# Building a nanobody interface on a helical transcriptional regulator

The surface at issue is a helical face with two characters: a greasy strip of leucine, isoleucine, methionine and alanine, and a rim rich in charge, much of it negative. It belongs to a putative transcriptional regulator from Synechococcus sp. PCC 7502, possibly one domain of the full protein. The binder is a nanobody, a single antibody domain that reaches its target mainly through three loops, CDR1, CDR2 and CDR3.

Target sequence: MVTSHQSAKLIKELRYRLGMTQEQFAVQLGVTVSAVNRWENGKVQPSPLALRAMEYLANKDHAMADA

Starting nanobody sequence: QVQLVESVGGLVQPGDSLRLSCAASGPSFSRYEMAWFRQVPGKEREFVSHISVGGSTFYADSVEGRFTISRDSAKRTVYLQMNTLAPEDTAAYYCAAAPTFSFDTGRDSSYDSWGQGTLVTVSS

Predicted starting complex, target first:
């Protein structure tokens, strides 16, 4: 089960691994930088669509992550 | 497919500590999300802990503060340090791995590879 605080940890980890600023991450996801900031601070849970988009982004680059 | 082998568990006294390890064989250990689950006979398997590829850790409420998950990429191993063990921690403990990132951590359907399980018994 994922809470807003648990999502915050994973979102920040994902953004860091992609090498993106919050602004770049927001552009990639089609959201505002304010939304990304609120997600990462555990203030609001992302929508189901936003979570799915982040999962797609994360797994699209899976083979290129740390290998 | 990754193959997972848990360390031998044990019989311990209440208040004791025990460290479980799970050795992974197969490609690209560093890309797997890793977790521990446990199951008491006759009950559903329950989530214990998860560690993401990037090192973020998550715990079931019943073990938070007492258990610690960690990983060592060089040894291809994930650990569960279990402190302040109580009789209710008695269970078969399973190591699990997921090849993909997901916000659905803690659901057993998210993990496609499982160890055979190892029994931890805390005497009452």
């Amino acid at each position: 089960m994922v809470t807003s605080h648990q999502s915050a940890k994973l979102i920040k980890e994902l953004r860091y691994r992609l090498g993106m600023t919050q602004e770049q991450f927001a552009v990639q996801l089609g959201v505002t930088v304010s939304a990304v900031n609120r997600w990462e601070n555990g203030k609001v849970q992302p929508s189901p669509l936003a979570l799915r988009a982040m999962e797609y982004l994360a797994n699209k680059d899976h083979a290129m992550a740390d290998a | 497919q990754v193959q997972l082998v848990e360390s031998v568990g044990g019989l311990v006294q209440p208040g004791d500590s025990l460290r479980l390890s799970c050795a992974a064989s197969g490609p690209s250990f560093s890309r797997y999300e890793m977790a521990w689950f446990r199951q008491v006979p006759g009950k559903e398997r329950e989530f214990v802990s998860h560690i993401s590829v990037g090192g973020s850790t998550f715990y079931a409420d019943s073990v938070e503060g007492r258990f610690t998950i960690s990983r060592d990429s060089a040894k291809r191993t994930v650990y569960l340090q279990m402190n302040t063990l109580a009789p209710e921690d008695t269970a078969a403990y399973y190591c699990a791995a997921a090849p993909t990132f997901s916000f659905d951590t803690g659901r057993d359907s998210s993990y496609d590879s499982w160890g055979q399980g190892t029994l931890v018994t805390v005497s009452s």

Residues are numbered sequentially along each chain, not by an antibody scheme. Every structure and every binding effect described here was computed, not measured, and whether any of these designs binds in reality is unknown.

In the starting model, CDR3 covered the greasy strip. The binder's Phe103 lay against the target's Ser7, Leu10, Ile11, Leu51, Met54 and Glu55, while Phe101 met Leu10, Leu14, Glu55 and Ala58. CDR2 ran along the target's Glu13, hydrogen-bonded by Ser52, Gly54 and Ser56, with Phe58 over Gln6, Lys9 and Leu10. Each variant was built on the current lead, the best design so far.

## 1. S52A + S56R + F103R

In CDR2, Ser52 and Ser56 both hydrogen-bonded the target's Glu13, Ser56 through its backbone as well as its side chain. In CDR3, Phe103 sat on the greasy strip. Computed binding fell sharply, and the starting design remained the current lead. The model found no reliable placement for this variant, so its new contacts cannot be read. One likely factor is F103R, which would set a charged side chain against a largely nonpolar surface.

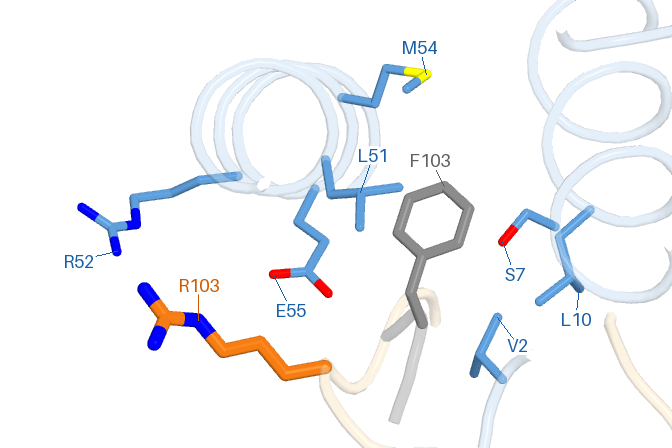
F103R on the earlier design's pose, with the old side chain in gray, the new one in orange and target residues including Leu10, Leu51 and Met54 in blue. Here and below, any dashes link polar atoms that lie close in one sampled model; the discussion ignores those that don't recur across predictions.

## 2. G54R + F101I + S102V

Gly54, in CDR2, offered its backbone to Glu13. Phe101 packed against Leu10, Leu14, Glu55 and Ala58 and hydrogen-bonded Asn59 through its backbone; its neighbor Ser102 hydrogen-bonded Glu55. The variant brought a large drop in computed binding, and the lead was unchanged. No trustworthy pose emerged. Arginine's opposite charge might have suited Glu13, but its bulk, where glycine had no side chain, may have crowded the interface.

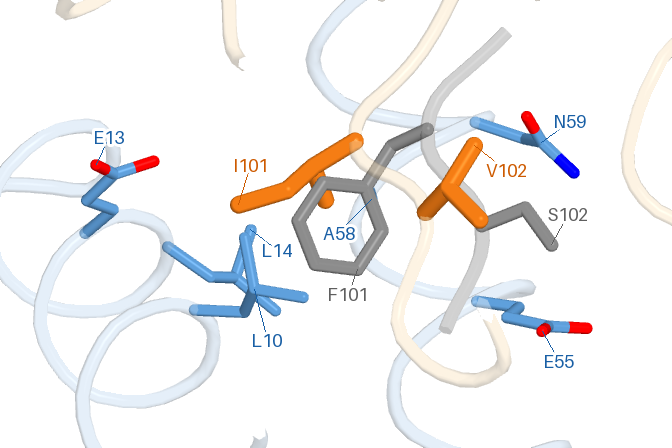
F101I and S102V beside the target's Leu10, Leu14, Glu55, Ala58 and Asn59.

## 3. G54A + S56D

This pair stayed within CDR2, at two residues that both hydrogen-bonded the target's Glu13: Gly54 by its backbone, Ser56 by backbone and side chain. Predicted binding went down by a wide margin, so neither substitution was kept. The modelled complex lost its definition. Aspartate at 56 probably placed a second negative charge near Glu13, though G54A cannot be excluded as a cause.

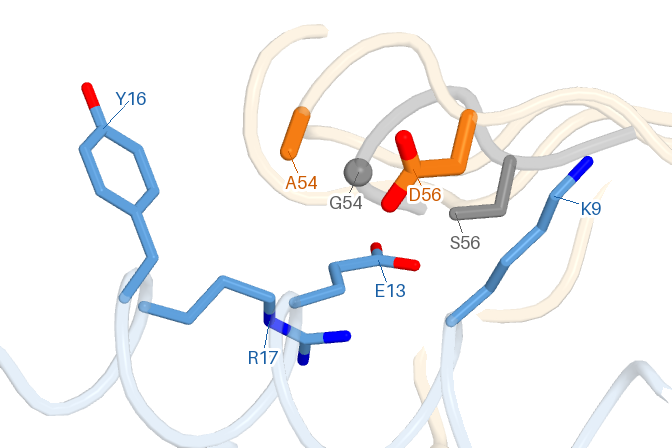
G54A and S56D near the target's Lys9, Glu13, Tyr16 and Arg17.

## 4. G55H + S102R + D104Y

Gly55 lay at the edge of contact with Glu13. In CDR3, Ser102 hydrogen-bonded Glu55, and Asp104 held a like charge close to that same glutamate. Computed binding went down, though less steeply than in the variants above, and the lead stood. His55 still only grazed Glu13, Arg102 made slight contact with Leu10 and Glu55, and Tyr104 packed against Val2. Relieving a like charge and gaining a greasy contact would seem helpful, so the contacts do not clearly explain the decline.

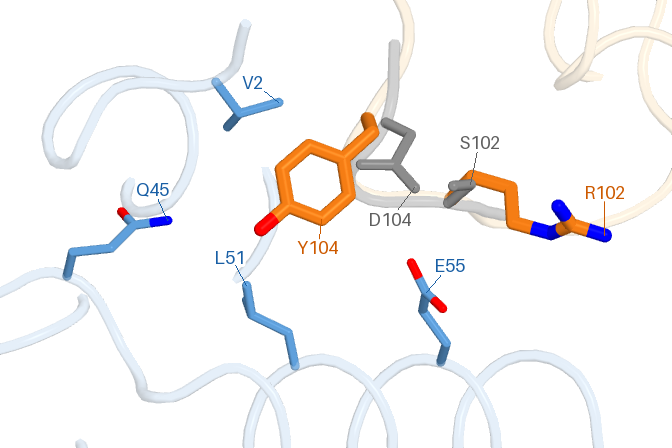
S102R and D104Y near the target's Val2, Gln45, Leu51 and Glu55.

## 5. S52L + V53F + F58S

All three positions belong to CDR2. Ser52 hydrogen-bonded Glu13, Val53 packed against Arg17, and Phe58 covered Gln6, Lys9 and Leu10. The result was a steep fall in computed binding, with the starting design still in front. The prediction gave no dependable arrangement to inspect. F58S may have contributed, since serine is too small and polar to replace the greasy cover over Leu10.

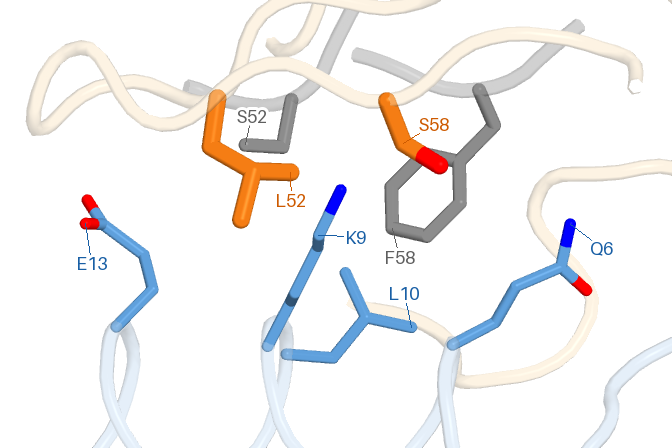
S52L and F58S near the target's Gln6, Lys9, Leu10 and Glu13.

## 6. S52D + V53L + F58M

The same CDR2 trio received different side chains: an acid in place of Ser52, which bonded Glu13; a longer aliphatic in place of Val53, on Arg17; and a flexible, greasy one in place of Phe58, on Gln6, Lys9 and Leu10. Again predicted binding dropped heavily, and the lead did not change. The binder's position was left uncertain. The plainest suspect is Asp52, whose negative charge would probably be repelled by Glu13.

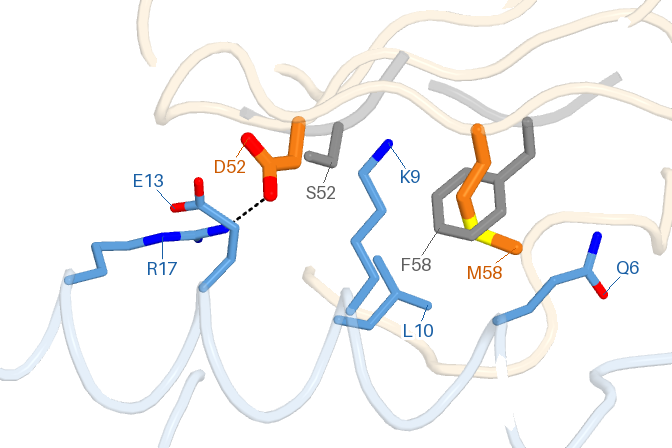
S52D and F58M near the target's Gln6, Lys9, Leu10, Glu13 and Arg17.

## 7. R31L + S52N + S56I

Arg31, in CDR1, packed against the target's His62. Ser52 and Ser56 were the CDR2 partners of Glu13. Computed binding declined greatly, and all three substitutions were set aside. No pose could be relied on. Isoleucine at 56 has no polar group with which to replace the serine side chain's hydrogen bond, which may be part of the cause.

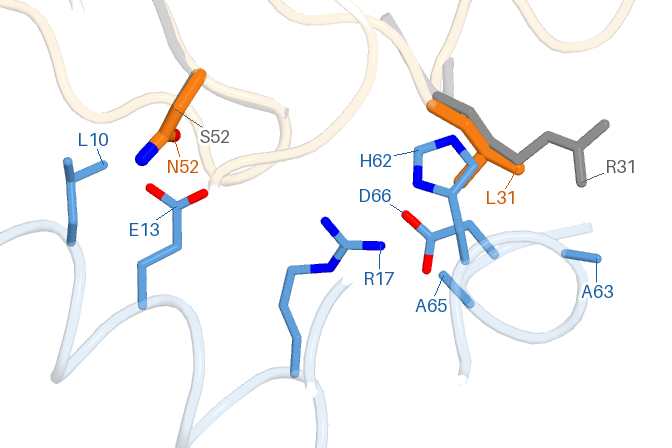
R31L and S52N on the earlier design's pose, near target residues including Glu13, His62 and Asp66.

## 8. S52F + S56G

Here the two serines facing Glu13 were exchanged for opposites in size: a large aromatic at 52 and no side chain at all at 56. Both serines had used their side chains to hydrogen-bond the glutamate. For this variant, computed binding was much lower, and the lead held its place. The modelled placement was unreliable. Neither new residue has a side chain able to hydrogen-bond Glu13, a plausible reason for the loss.

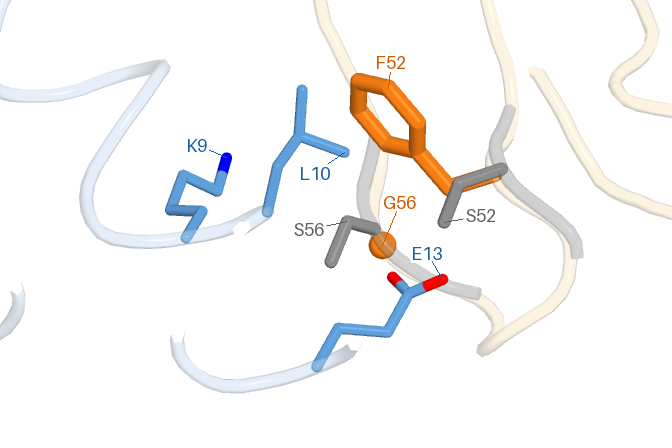
S52F and S56G on the earlier design's pose, near the target's Lys9, Leu10 and Glu13.

## 9. R31P + S52L

Arg31 rested against His62 from CDR1, and Ser52 hydrogen-bonded Glu13 from CDR2. Once more there was a large decrease in predicted binding, leaving the starting design as the current lead. The complex was too poorly defined for its contacts to be compared. Leucine at 52 could not have kept the side-chain hydrogen bond to Glu13, but R31P may have mattered just as much.

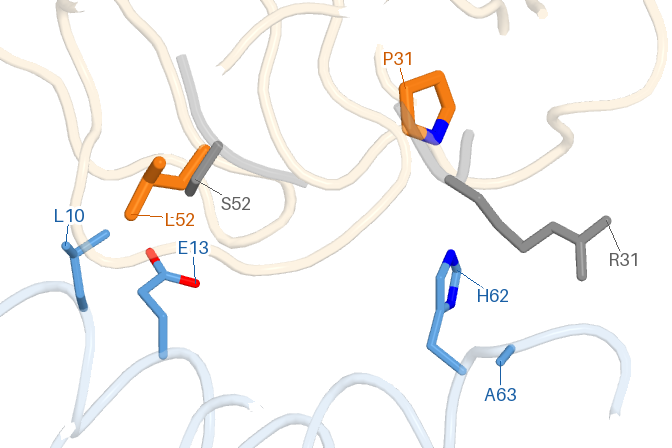
R31P and S52L near the target's Leu10, Glu13, His62 and Ala63.

## 10. R31Y + S52A + F101P

This variant touched each loop: Arg31 on His62, Ser52 bonded to Glu13, and Phe101 on the greasy strip with its backbone bonded to Asn59. Computed binding went down, by a plain rather than a large step, and the lead was retained. The binder also settled in a different pose. Tyr31 now packed against Met1, Ala52 came only marginally near Glu55, and Pro101 met Val2, Leu51 and Glu55. Losing the large aromatic at 101 may have loosened the original arrangement.

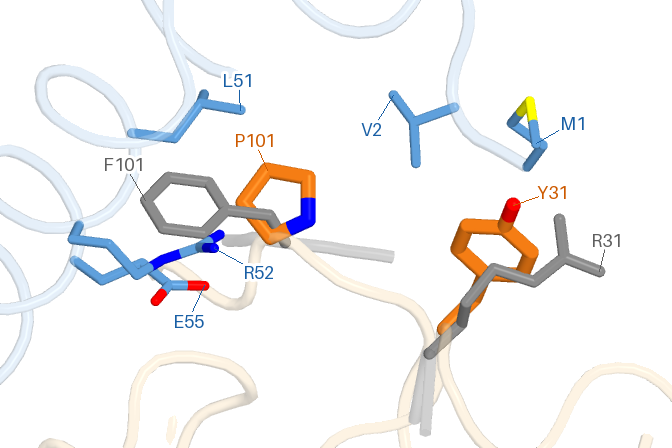
R31Y and F101P, with the old binder laid onto the new pose, near the target's Met1, Val2, Leu51, Arg52 and Glu55.

## 11. G54D + F101Y + F103L

Gly54 bonded Glu13 through its backbone, while Phe101 and Phe103 together covered most of the greasy strip. The substitutions added an acid, a hydroxyl and a smaller aliphatic, respectively. Computed binding suffered a large loss, and nothing was carried forward. The model could not place the binder with confidence. Asp54 probably brought unfavorable negative charge toward Glu13, although the changes at the two phenylalanines cannot be separated from it.

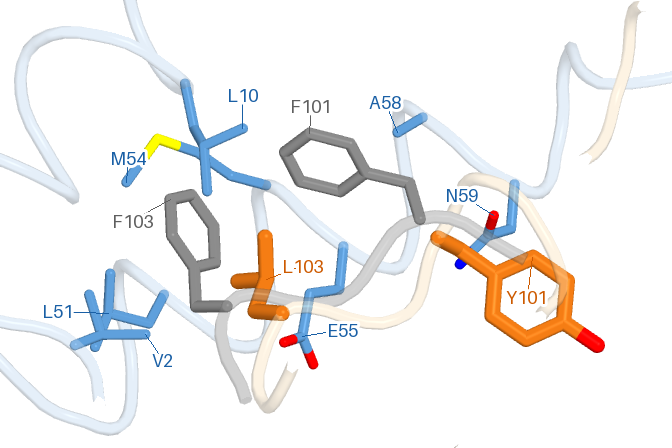
F101Y and F103L on the earlier design's pose, near target residues including Leu10, Leu51, Met54 and Ala58.

## 12. F58I + F101L

Two aromatics became branched aliphatics: Phe58, on Gln6, Lys9 and Leu10, and Phe101, on Leu10, Leu14, Glu55 and Ala58. Computed binding stayed about level, so the starting design remained the lead. Ile58 kept Gln6 and Leu10; Leu101 kept Ala58 and the backbone bond to Asn59. Arg31 gained a salt bridge with the target's Asp66, while Ser102 lost its bond to Glu55. Both new side chains are still greasy, which may be why the pair was tolerated.

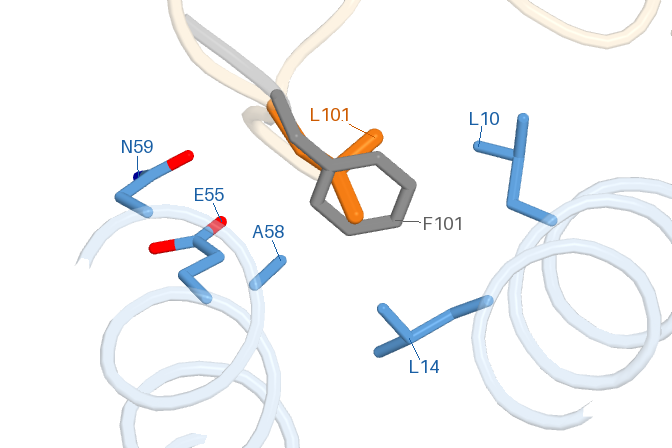
F101L near the target's Leu10, Leu14, Glu55, Ala58 and Asn59.

## 13. E33Y + S56T

Glu33, in CDR1, lay close to the target's Glu13, like charge facing like. Ser56 hydrogen-bonded that glutamate through backbone and side chain. Computed binding went up, and this variant became the current lead, carrying Tyr33 and Thr56 forward. Tyr33 made slight contact with Glu13 and Arg17. Thr56 kept both kinds of bond to Glu13 and also packed against Lys9. Removing a negative charge beside Glu13 probably helped, but the two substitutions were not tested apart.

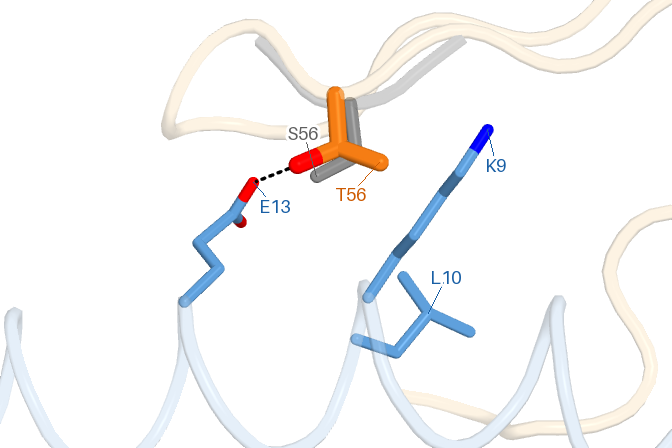
S56T near the target's Lys9, Leu10 and Glu13.

## 14. S52K + F101H + R107I

On the new lead, Ser52 still bonded Glu13, Phe101 covered Leu10, Glu55 and Ala58, and Arg107, late in CDR3, just reached Met1. Predicted binding fell far below the lead, which kept its place. No confident arrangement was available. Histidine is more polar than phenylalanine and so probably a poorer match for Leu10 and Ala58; the effect of Lys52, opposite in charge to Glu13, cannot be isolated.

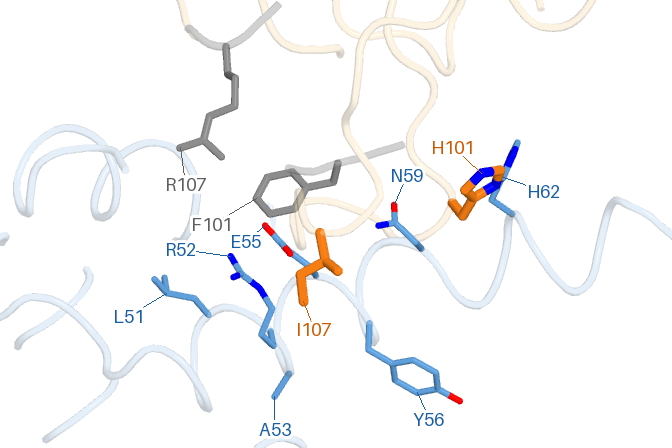
F101H and R107I on the earlier design's pose, near target residues including Glu55, Asn59 and His62.

## 15. S28G + F58L + P99R

Ser28, in CDR1, had no steady contact with the target. Phe58 packed against Gln6, Lys9 and Leu10, and Pro99, at the start of CDR3, was at the fringe of His62. Computed binding rose again, and Gly28, Leu58 and Arg99 joined the lead. Leu58 held on to Gln6 and Leu10, Arg99 formed a salt bridge with the target's Asp66, and Tyr59 gained a backbone hydrogen bond to Gln6. The new pairing of opposite charges is a likely contributor, though not a proven one.

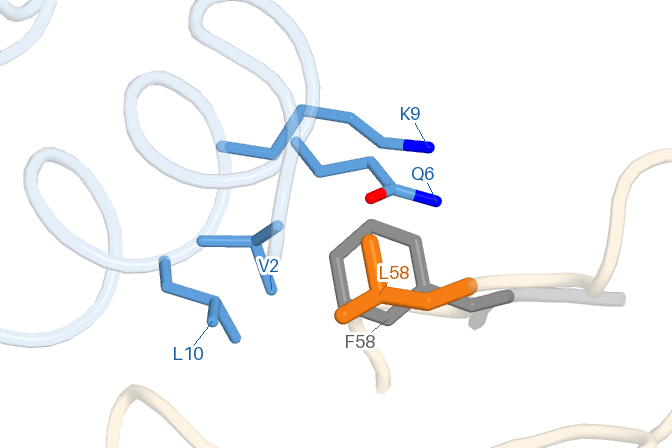
F58L near the target's Val2, Gln6, Lys9 and Leu10.

## 16. R31K + V53S + D104F

Arg31 now had only slight contact with His62, Val53 packed against Arg17, and Asp104 lay close to Glu55 with the same charge. Computed binding dropped a long way, and the lead was unchanged. Lys31 packed against His62 and Phe104 against Met1, but Ser53 had no steady contact. Serine is smaller than valine, which may explain the lost packing on Arg17; the contacts do not account for so large a fall.

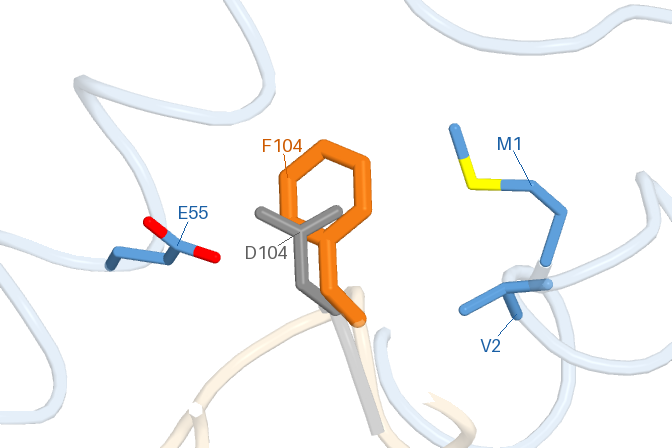
D104F near the target's Met1, Val2 and Glu55.

## 17. A98T + T105I + G106D

These CDR3 positions lay mostly at the margin: Ala98 and Gly106 had no steady target contact, and Thr105 only skimmed Val2 and Leu10. Computed binding improved, so Thr98, Ile105 and Asp106 entered the lead. Ile105 packed against Val2 and Leu10, and Asp106 packed against Met1 while its side chain hydrogen-bonded that residue's backbone. Thr98 still touched nothing steadily. Ile105 probably suits its nonpolar neighbors better than threonine did, but the gain belongs to the set.

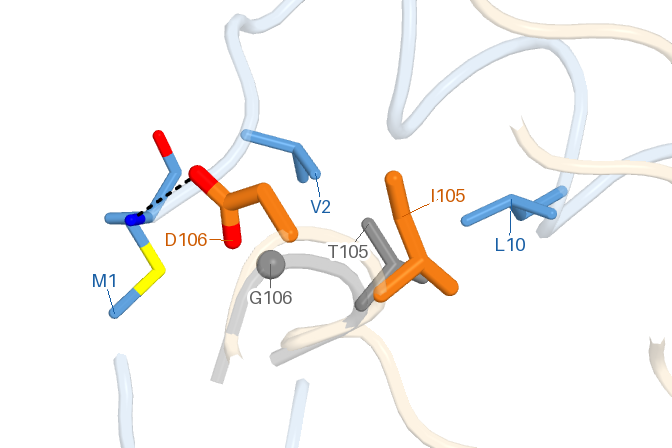
T105I and G106D near the target's Met1, Val2 and Leu10.

## 18. Y59I + D106F

Tyr59, at the end of CDR2, hydrogen-bonded Gln6 through its backbone. Asp106 hydrogen-bonded the backbone of Met1 and packed against it. Computed binding went down, and the lead kept both original residues. Ile59 was left with marginal contact to Gln6. Phe106 packed against Met1 and Val2, while Ile105 lost its packing on Leu10. Phenylalanine's side chain cannot replace aspartate's hydrogen bond, one probable cost.

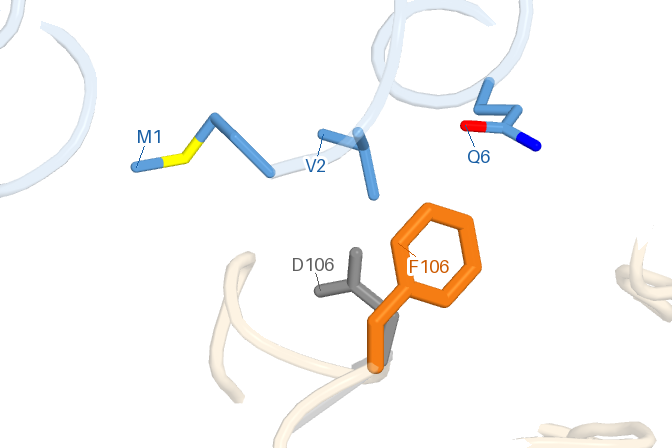
D106F near the target's Met1, Val2 and Gln6.

## 19. G55M + F103Y

Gly55 skirted Glu13, and Phe103 remained on Ser7, Leu10, Ile11, Leu51, Met54 and Glu55. Computed binding fell by a large amount, and the lead stood. Met55 gained little. Tyr103 kept Ser7, Ile11, Leu51 and its backbone bond to Glu55, but exchanged Leu10 and Met54 for Gln45 and Pro46. Elsewhere, Ser102's bond to Glu55, Asp104's salt bridge with Arg52 and Asp106's bond to Met1 disappeared. Tyrosine's added hydroxyl may fit this greasy site poorly.

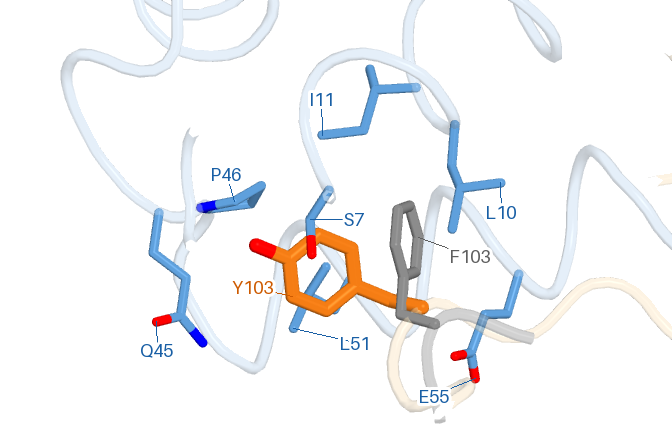
F103Y near target residues including Ser7, Leu10, Ile11, Gln45, Pro46 and Leu51.

## The best design

The overall best was the variant from section 17, whose predicted binding was far better than that of the starting design. It combines E33Y + S56T, S28G + F58L + P99R and A98T + T105I + G106D.

Final nanobody sequence: QVQLVESVGGLVQPGDSLRLSCAASGPGFSRYYMAWFRQVPGKEREFVSHISVGGTTLYADSVEGRFTISRDSAKRTVYLQMNTLAPEDTAAYYCAATRTFSFDIDRDSSYDSWGQGTLVTVSS

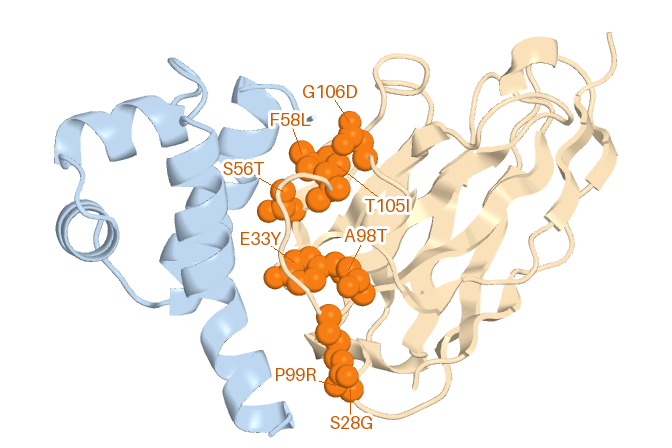
The whole final complex, with the target in pale blue, the binder in pale orange and the side chains that differ from the start as orange spheres.

## What this target wants from a binder

Every variant carried more than one substitution, so these lessons are what the predictions favor, not proven rules for single residues.

The greasy strip around Leu10, Leu51, Met54 and Ala58 calls for large nonpolar side chains from CDR3. Phe103 is the safest choice: arginine, leucine and tyrosine there all came with large losses. Phe101 is also favored; leucine was tolerated alongside F58I, while isoleucine, proline, tyrosine and histidine accompanied declines. At 58, leucine or isoleucine can stand in for phenylalanine, whereas serine and methionine appeared only in variants that fell.

Glu13 wants small, hydrogen-bonding neighbors without negative charge. The predictions favor Ser52, Gly54 and either serine or threonine at 56. Every replacement tried at 52 or 54 came with a decline, as did arginine, aspartate, isoleucine and glycine at 56. Tyrosine is preferred to glutamate at 33.

At the rim, Arg99 suits the acidic ground near Asp66, although the final model shows its backbone bonded to His62 rather than that salt bridge. Near the start of the target chain, Ile105 matches Val2 and Leu10, and Asp106 can bond the backbone of Met1. Asp104 is worth keeping despite its closeness to Glu55: it pairs with Arg52 in the final model, and both aromatic replacements came with losses. Above all, avoid adding acids beside Glu13, placing charge on the greasy strip, or trading a well-placed hydrogen bond for bulk.